User: The target is a flavoprotein from Streptomycetaceae.

Target sequence: MTGDQPVLYLLGTGAQPVLTIAAAVEQAQADGWRVCLGLTPTAARWLHPYLAGLEALTGAPVRSHYKLPGEEDVWPTADVVLLAPATFNTINRWALGLTDSFVVGYAAEALGRGIPTVALPCVNAALAAHPQYARSVETLRLAGARVVLPETNTAPGQDDTPDFGWALALHEARNALQHPAP

Starting minibinder: SKEAVQKAIREAVKKMTNEELAEFYLVLLALMIAARALAEQSGGETAEAFREMRDAAMYGIGFIVKVYAKRENGIDFDDDDENDAPLYGGD

Reply: Every structure and outcome here is predicted, with no binding measurements involved.

User: Is binder aspartate 91 to proline a gain-of-affinity edit?

Reply: No, predicted affinity is about unchanged. Asp91, the binder's last residue, hydrogen-bonds to target Gly14, Thr40 and Thr42, and through its backbone to Thr87, Asn89 and Thr90. Proline only grazes Thr42, which suggests those bonds add little net benefit. The start remains the best design so far.

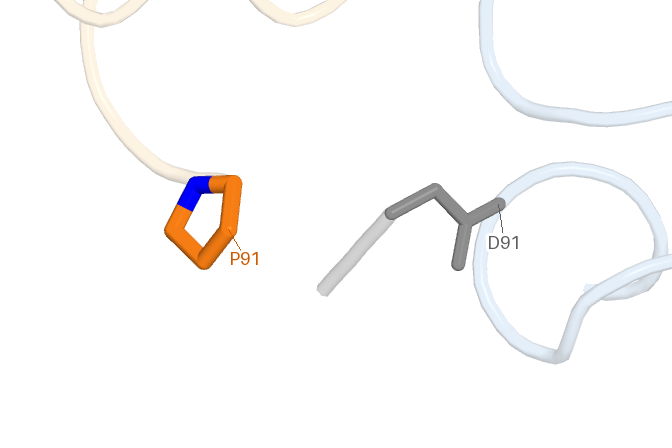
Aspartate 91 to proline, with the old binder overlaid on the new pose: old side chain gray, new orange, and target residues, otherwise blue, too distant to draw. The close-ups each come from a single predicted structure, whose polar contacts are dashed; some don't hold up in repeat predictions, and the text doesn't count them.

User: Is methionine 32 to tryptophan, with isoleucine 64 to leucine, likely to harm binding?

Reply: Yes, it is predicted to be harmful. Binder Met32 lies against target Ala22, Ala23 and Glu26, whereas tryptophan meets Thr20 in a shifted pose. Binder position 64 loses target Tyr50, and binder Arg36 loses its salt bridge to Glu26. The bulky ring may not fit, but either edit could be responsible, and both are dropped.

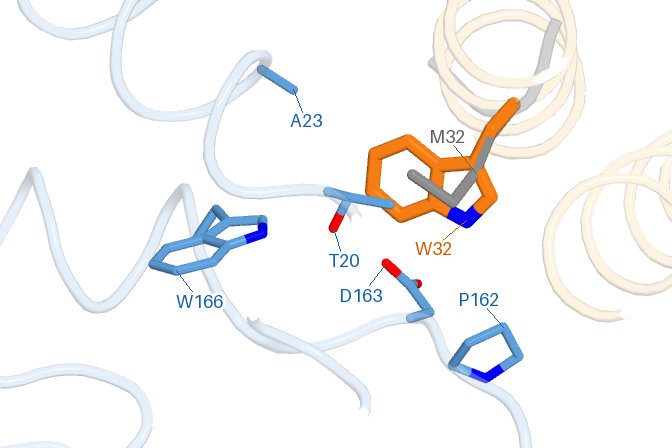
Methionine 32 to tryptophan, overlaid near target Thr20, Ala23, Pro162, Asp163 and Trp166.

User: Is phenylalanine 63 to arginine, with aspartate 91 to proline, worth synthesizing for tighter binding?

Reply: Probably not; predicted binding looks unchanged. Neither residue at binder position 63 holds onto the target. The pose moves, and proline trades the tail's hydrogen bonds for light contact with target Thr87, Asn89 and Thr90, again at no evident cost. Neither edit is kept.

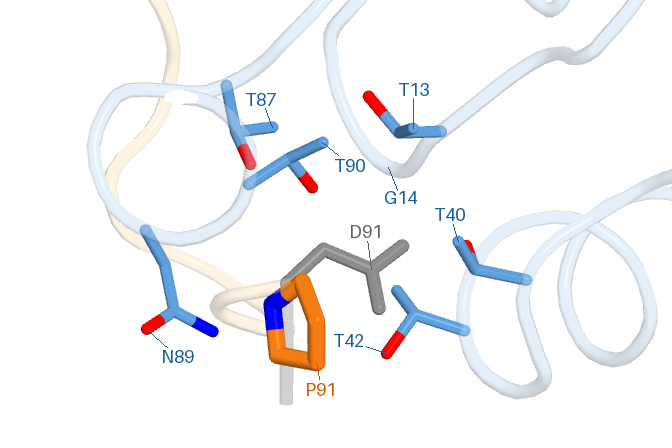
Aspartate 91 to proline, with target Thr13, Gly14, Thr40, Thr42, Thr87, Asn89 and Thr90.

User: Claim: the isoleucine 33 to asparagine variant and the best design so far bind about equally. True or false?

Reply: False; the variant is predicted to bind worse. Binder Ile33 rests against Leu57 on a target helix, while asparagine only brushes target Glu26. A polar amide is probably a poor partner for that hydrophobic leucine, so isoleucine stays.

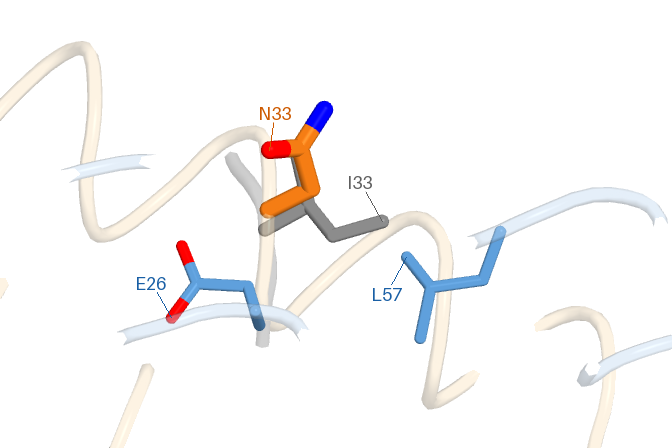
Isoleucine 33 to asparagine, with target Glu26 and Leu57.

User: Sort methionine 58 to leucine, with leucine 87 to isoleucine: stronger binder, weaker binder, or no change?

Reply: No change is predicted. Binder Met58 touches target Ala23, Pro162 and Asp163; leucine exchanges Asp163 for Thr20. In the binder's loop, Ile87 gains contact with target Leu127. Both edits preserve hydrophobic character, which may explain the even result, and neither carries forward.

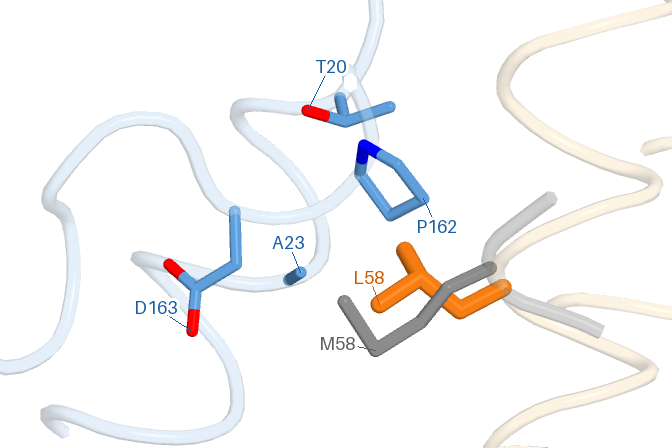
Methionine 58 to leucine, with target Thr20, Ala23, Pro162 and Asp163.

User: Does arginine 36 to tyrosine gain affinity?

Reply: No, it greatly reduces predicted affinity. Binder Arg36 lies along a target helix, forming a salt bridge with Glu26, hydrogen-bonding to Gln27 and touching Ala30. Tyrosine still reaches Glu26 and Ala30 but makes neither polar interaction. Charge and hydrogen bonding appear to matter here beyond filling space, and arginine stays.

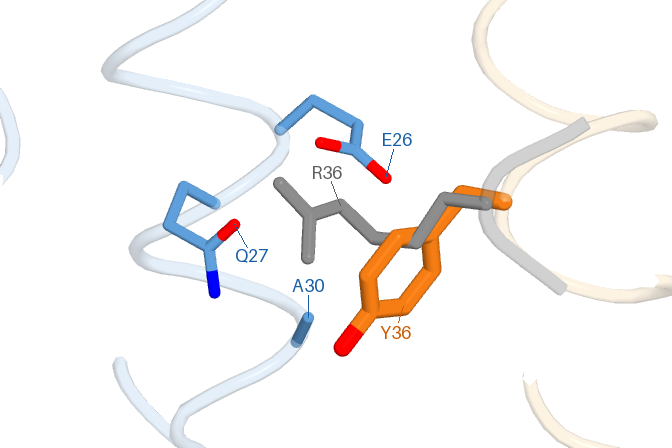
Arginine 36 to tyrosine, with target Glu26, Gln27 and Ala30.

User: Is tyrosine 25 to histidine likely to be harmful?

Reply: Yes, weaker binding is expected. Either ring at binder position 25 sits against target Tyr50, so the contacts alone don't explain the loss. The smaller, more polar histidine may cover it less well. Tyrosine is retained.

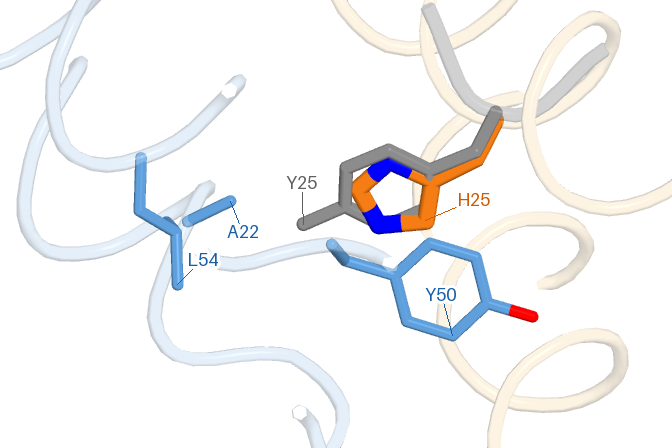
Tyrosine 25 to histidine, with target Ala22, Tyr50 and Leu54.

User: Is leucine 87 to phenylalanine worth making for tighter binding?

Reply: Probably not; modelled binding is about the same. Neither side chain at this binder loop position makes lasting target contact. Binder Asp91 loses backbone hydrogen bonds to target Asn89 and Thr90 without apparent penalty. The edit is set aside.

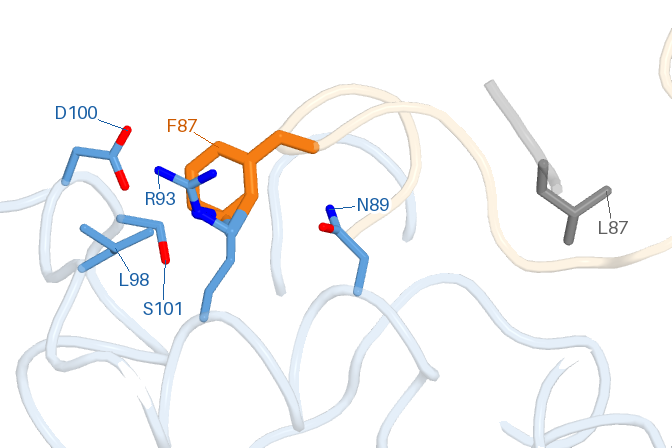
Leucine 87 to phenylalanine, overlaid near target Asn89, Arg93, Leu98, Asp100 and Ser101.

User: True or false: tyrosine 68 to valine, with phenylalanine 77 to tyrosine, leaves binding about equal?

Reply: False; computed binding is worse. Binder Tyr68 covers target Pro49 and Tyr50, while valine scarcely reaches Tyr50. Binder Phe77 contacts target Gln16, Leu19 and Trp46, but tyrosine keeps only Gln16, and the pose shifts. Lost hydrophobic coverage is a plausible cause, though the edits cannot be separated. Both are discarded.

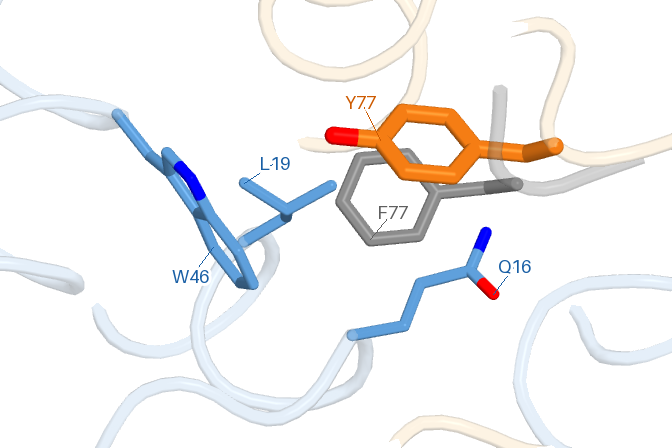
Phenylalanine 77 to tyrosine, with target Gln16, Leu19 and Trp46.

User: Which bin fits tyrosine 68 to isoleucine, with proline 86 to valine: stronger, weaker, or no change?

Reply: A much weaker binder, as predicted here. Binder Ile68 only skims target Pro49 and Tyr50. Binder Val86 gains target Leu127, while the tail's hydrogen bonds rearrange. Both variants lacking the ring at 68 fare worse, suggesting it matters, although removing proline could also loosen the loop. The start is still the best design so far.

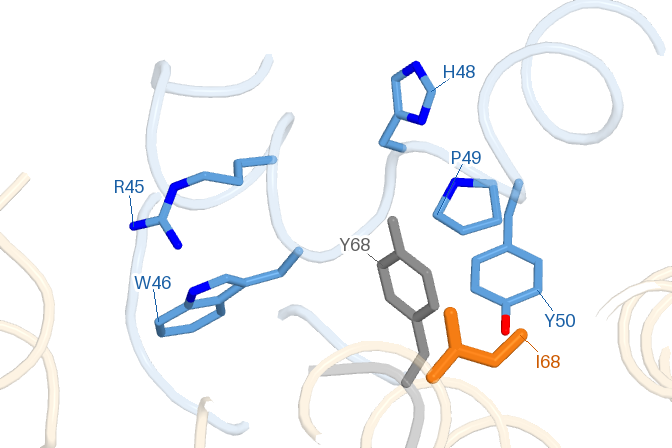
Tyrosine 68 to isoleucine, with target Arg45, Trp46, His48, Pro49 and Tyr50.

User: Does glutamate 40 to valine, with asparagine 73 to phenylalanine, gain affinity?

Reply: Yes, predicted affinity improves greatly. Asn73, on the binder's third helix, hardly reaches target Arg45 and Trp46, whereas phenylalanine settles against both. Binder Val40 gives up a faint contact with target Ala30. The pose shifts, and binder Phe77 leaves target Leu19 and Trp46. An aromatic ring suits the flat faces of arginine and tryptophan and may explain the gain, but neither edit is tested alone. Both enter the best design so far.

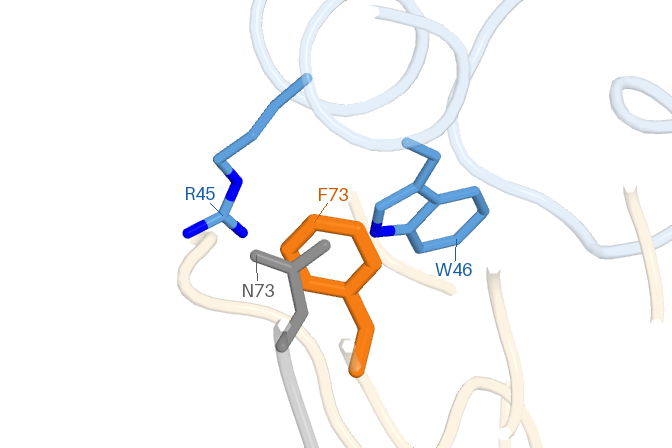
Asparagine 73 to phenylalanine, with target Arg45 and Trp46.

User: Is alanine 22 to methionine, with valine 65 to asparagine, likely to harm binding?

Reply: Yes, it is predicted to be very harmful. Beforehand, binder Ala22 grazes target Tyr50, and binder Val65 nestles among target Leu19, Leu47 and Tyr50. The variant cannot be placed reliably on the target, so its contacts are unknown. An amide in that hydrophobic patch, or crowding by methionine, could be responsible. Neither edit is kept.

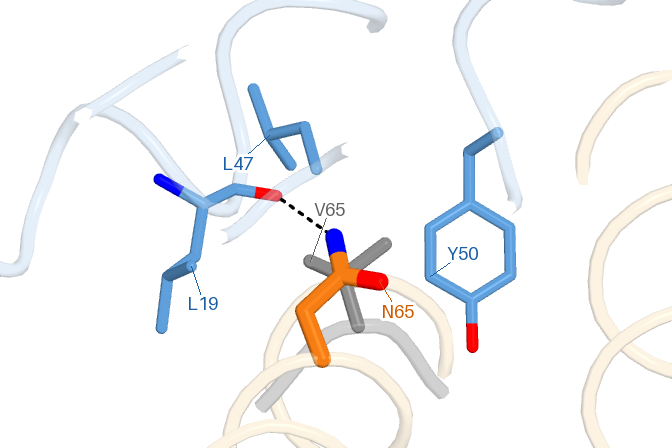
Valine 65 to asparagine, with target Leu19, Leu47 and Tyr50.

User: Is isoleucine 75 to aspartate, with asparagine 83 to tyrosine, worth synthesizing for tighter binding?

Reply: Probably not; predicted binding is about level. Binder position 75 loses target Leu19 and Trp46, but binder Phe77 regains both as the pose moves, perhaps compensating. Binder Tyr83 adds only glancing contact with target Gly14, Ala15 and Trp46. The best design so far stands.

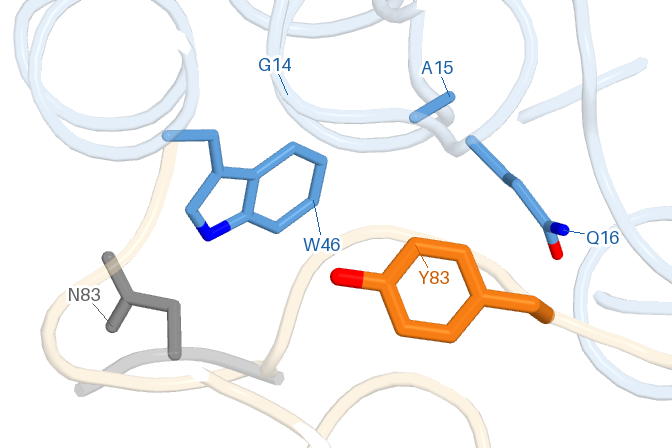
Asparagine 83 to tyrosine, overlaid near target Gly14, Ala15, Gln16 and Trp46.

User: Claim: isoleucine 75 to valine, with tyrosine 88 to leucine, matches the best design so far. True or false?

Reply: False; it is predicted to bind worse. Binder Val75 keeps target Trp46 but swaps Leu19 for Gln16. Binder Tyr88 leans on target Ala15 and Gln16, while leucine finds no stable partner. Since the previous variant tolerates aspartate at 75, losing Tyr88 may matter more, though that remains unproven. Both edits are dropped.

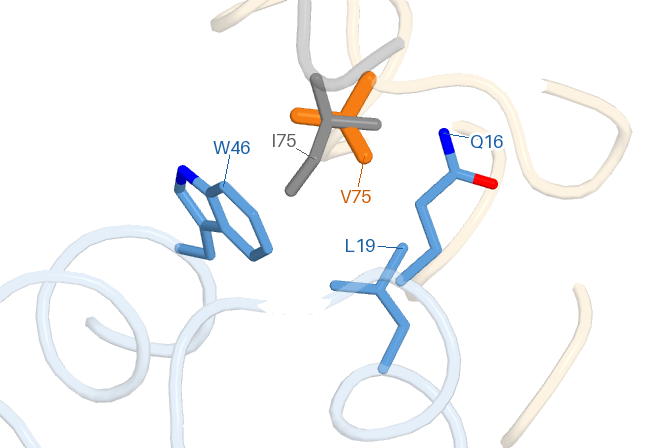
Isoleucine 75 to valine, with target Gln16, Leu19 and Trp46.

User: Sort methionine 58 to valine: stronger binder, weaker binder, or no change?

Reply: Stronger binder, by prediction. Binder Met58 now touches target Ala23 and Glu26; valine sits against Thr20 and Ala23. The pose adjusts, restoring binder Arg36's hydrogen bond to target Gln27 and binder Met32's contact with Ala23. Leucine also reaches Thr20 without a gain, albeit in a paired edit on the starting design, so valine's compactness may be what helps the helices fit. The edit is kept.

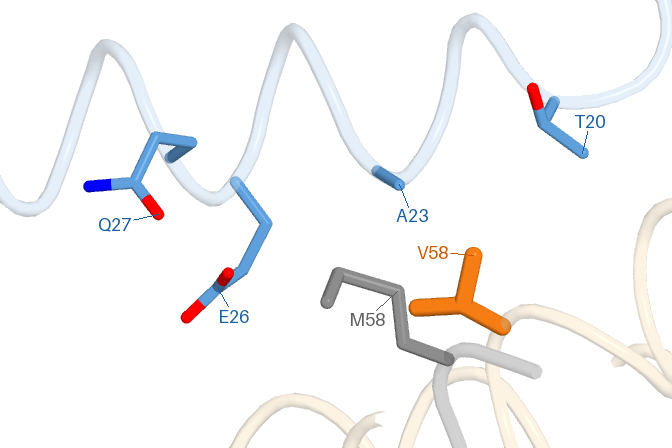
Methionine 58 to valine, with target Thr20, Ala23, Glu26 and Gln27.

User: Which design is best overall, and what does this target want?

Reply: The best combines glutamate 40 to valine, methionine 58 to valine and asparagine 73 to phenylalanine. Its interface is confidently modelled, and it is predicted to bind far better than the start.

Final sequence: SKEAVQKAIREAVKKMTNEELAEFYLVLLALMIAARALAVQSGGETAEAFREMRDAAVYGIGFIVKVYAKREFGIDFDDDDENDAPLYGGD

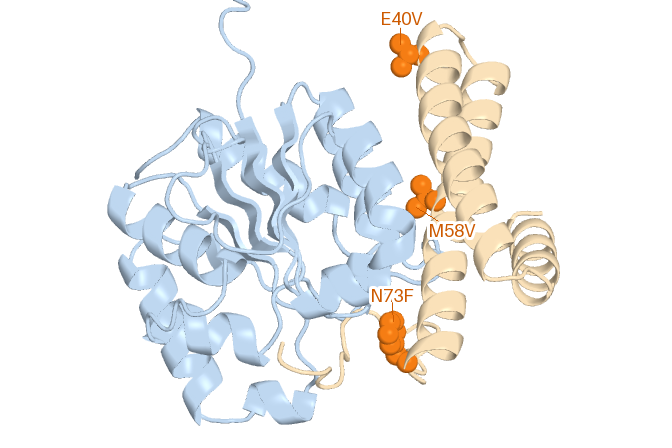
The final complex, with the target pale blue, the binder pale orange and the changed side chains as orange spheres.

The predictions favor aromatic binder residues along the target's Arg45 to Tyr50 stretch: Tyr25, and probably Tyr68 and Phe73. They favor hydrophobic Val65 beside target Leu19 and Leu47, Ile33 against target Leu57, compact Val58 at target Thr20 and Ala23, and positively charged Arg36 facing target Glu26 and Gln27. Binder Met32, Ile64, Phe77 and Tyr88 also look worth retaining, though their evidence, like that for positions 65, 68 and 73, comes from paired edits.

They disfavor tyrosine at binder position 36, histidine at 25 and asparagine at 33, and less certainly asparagine at 65, tryptophan at 32 and smaller aliphatic residues at 68. Binder Asp91, despite its hydrogen bonds, appears replaceable.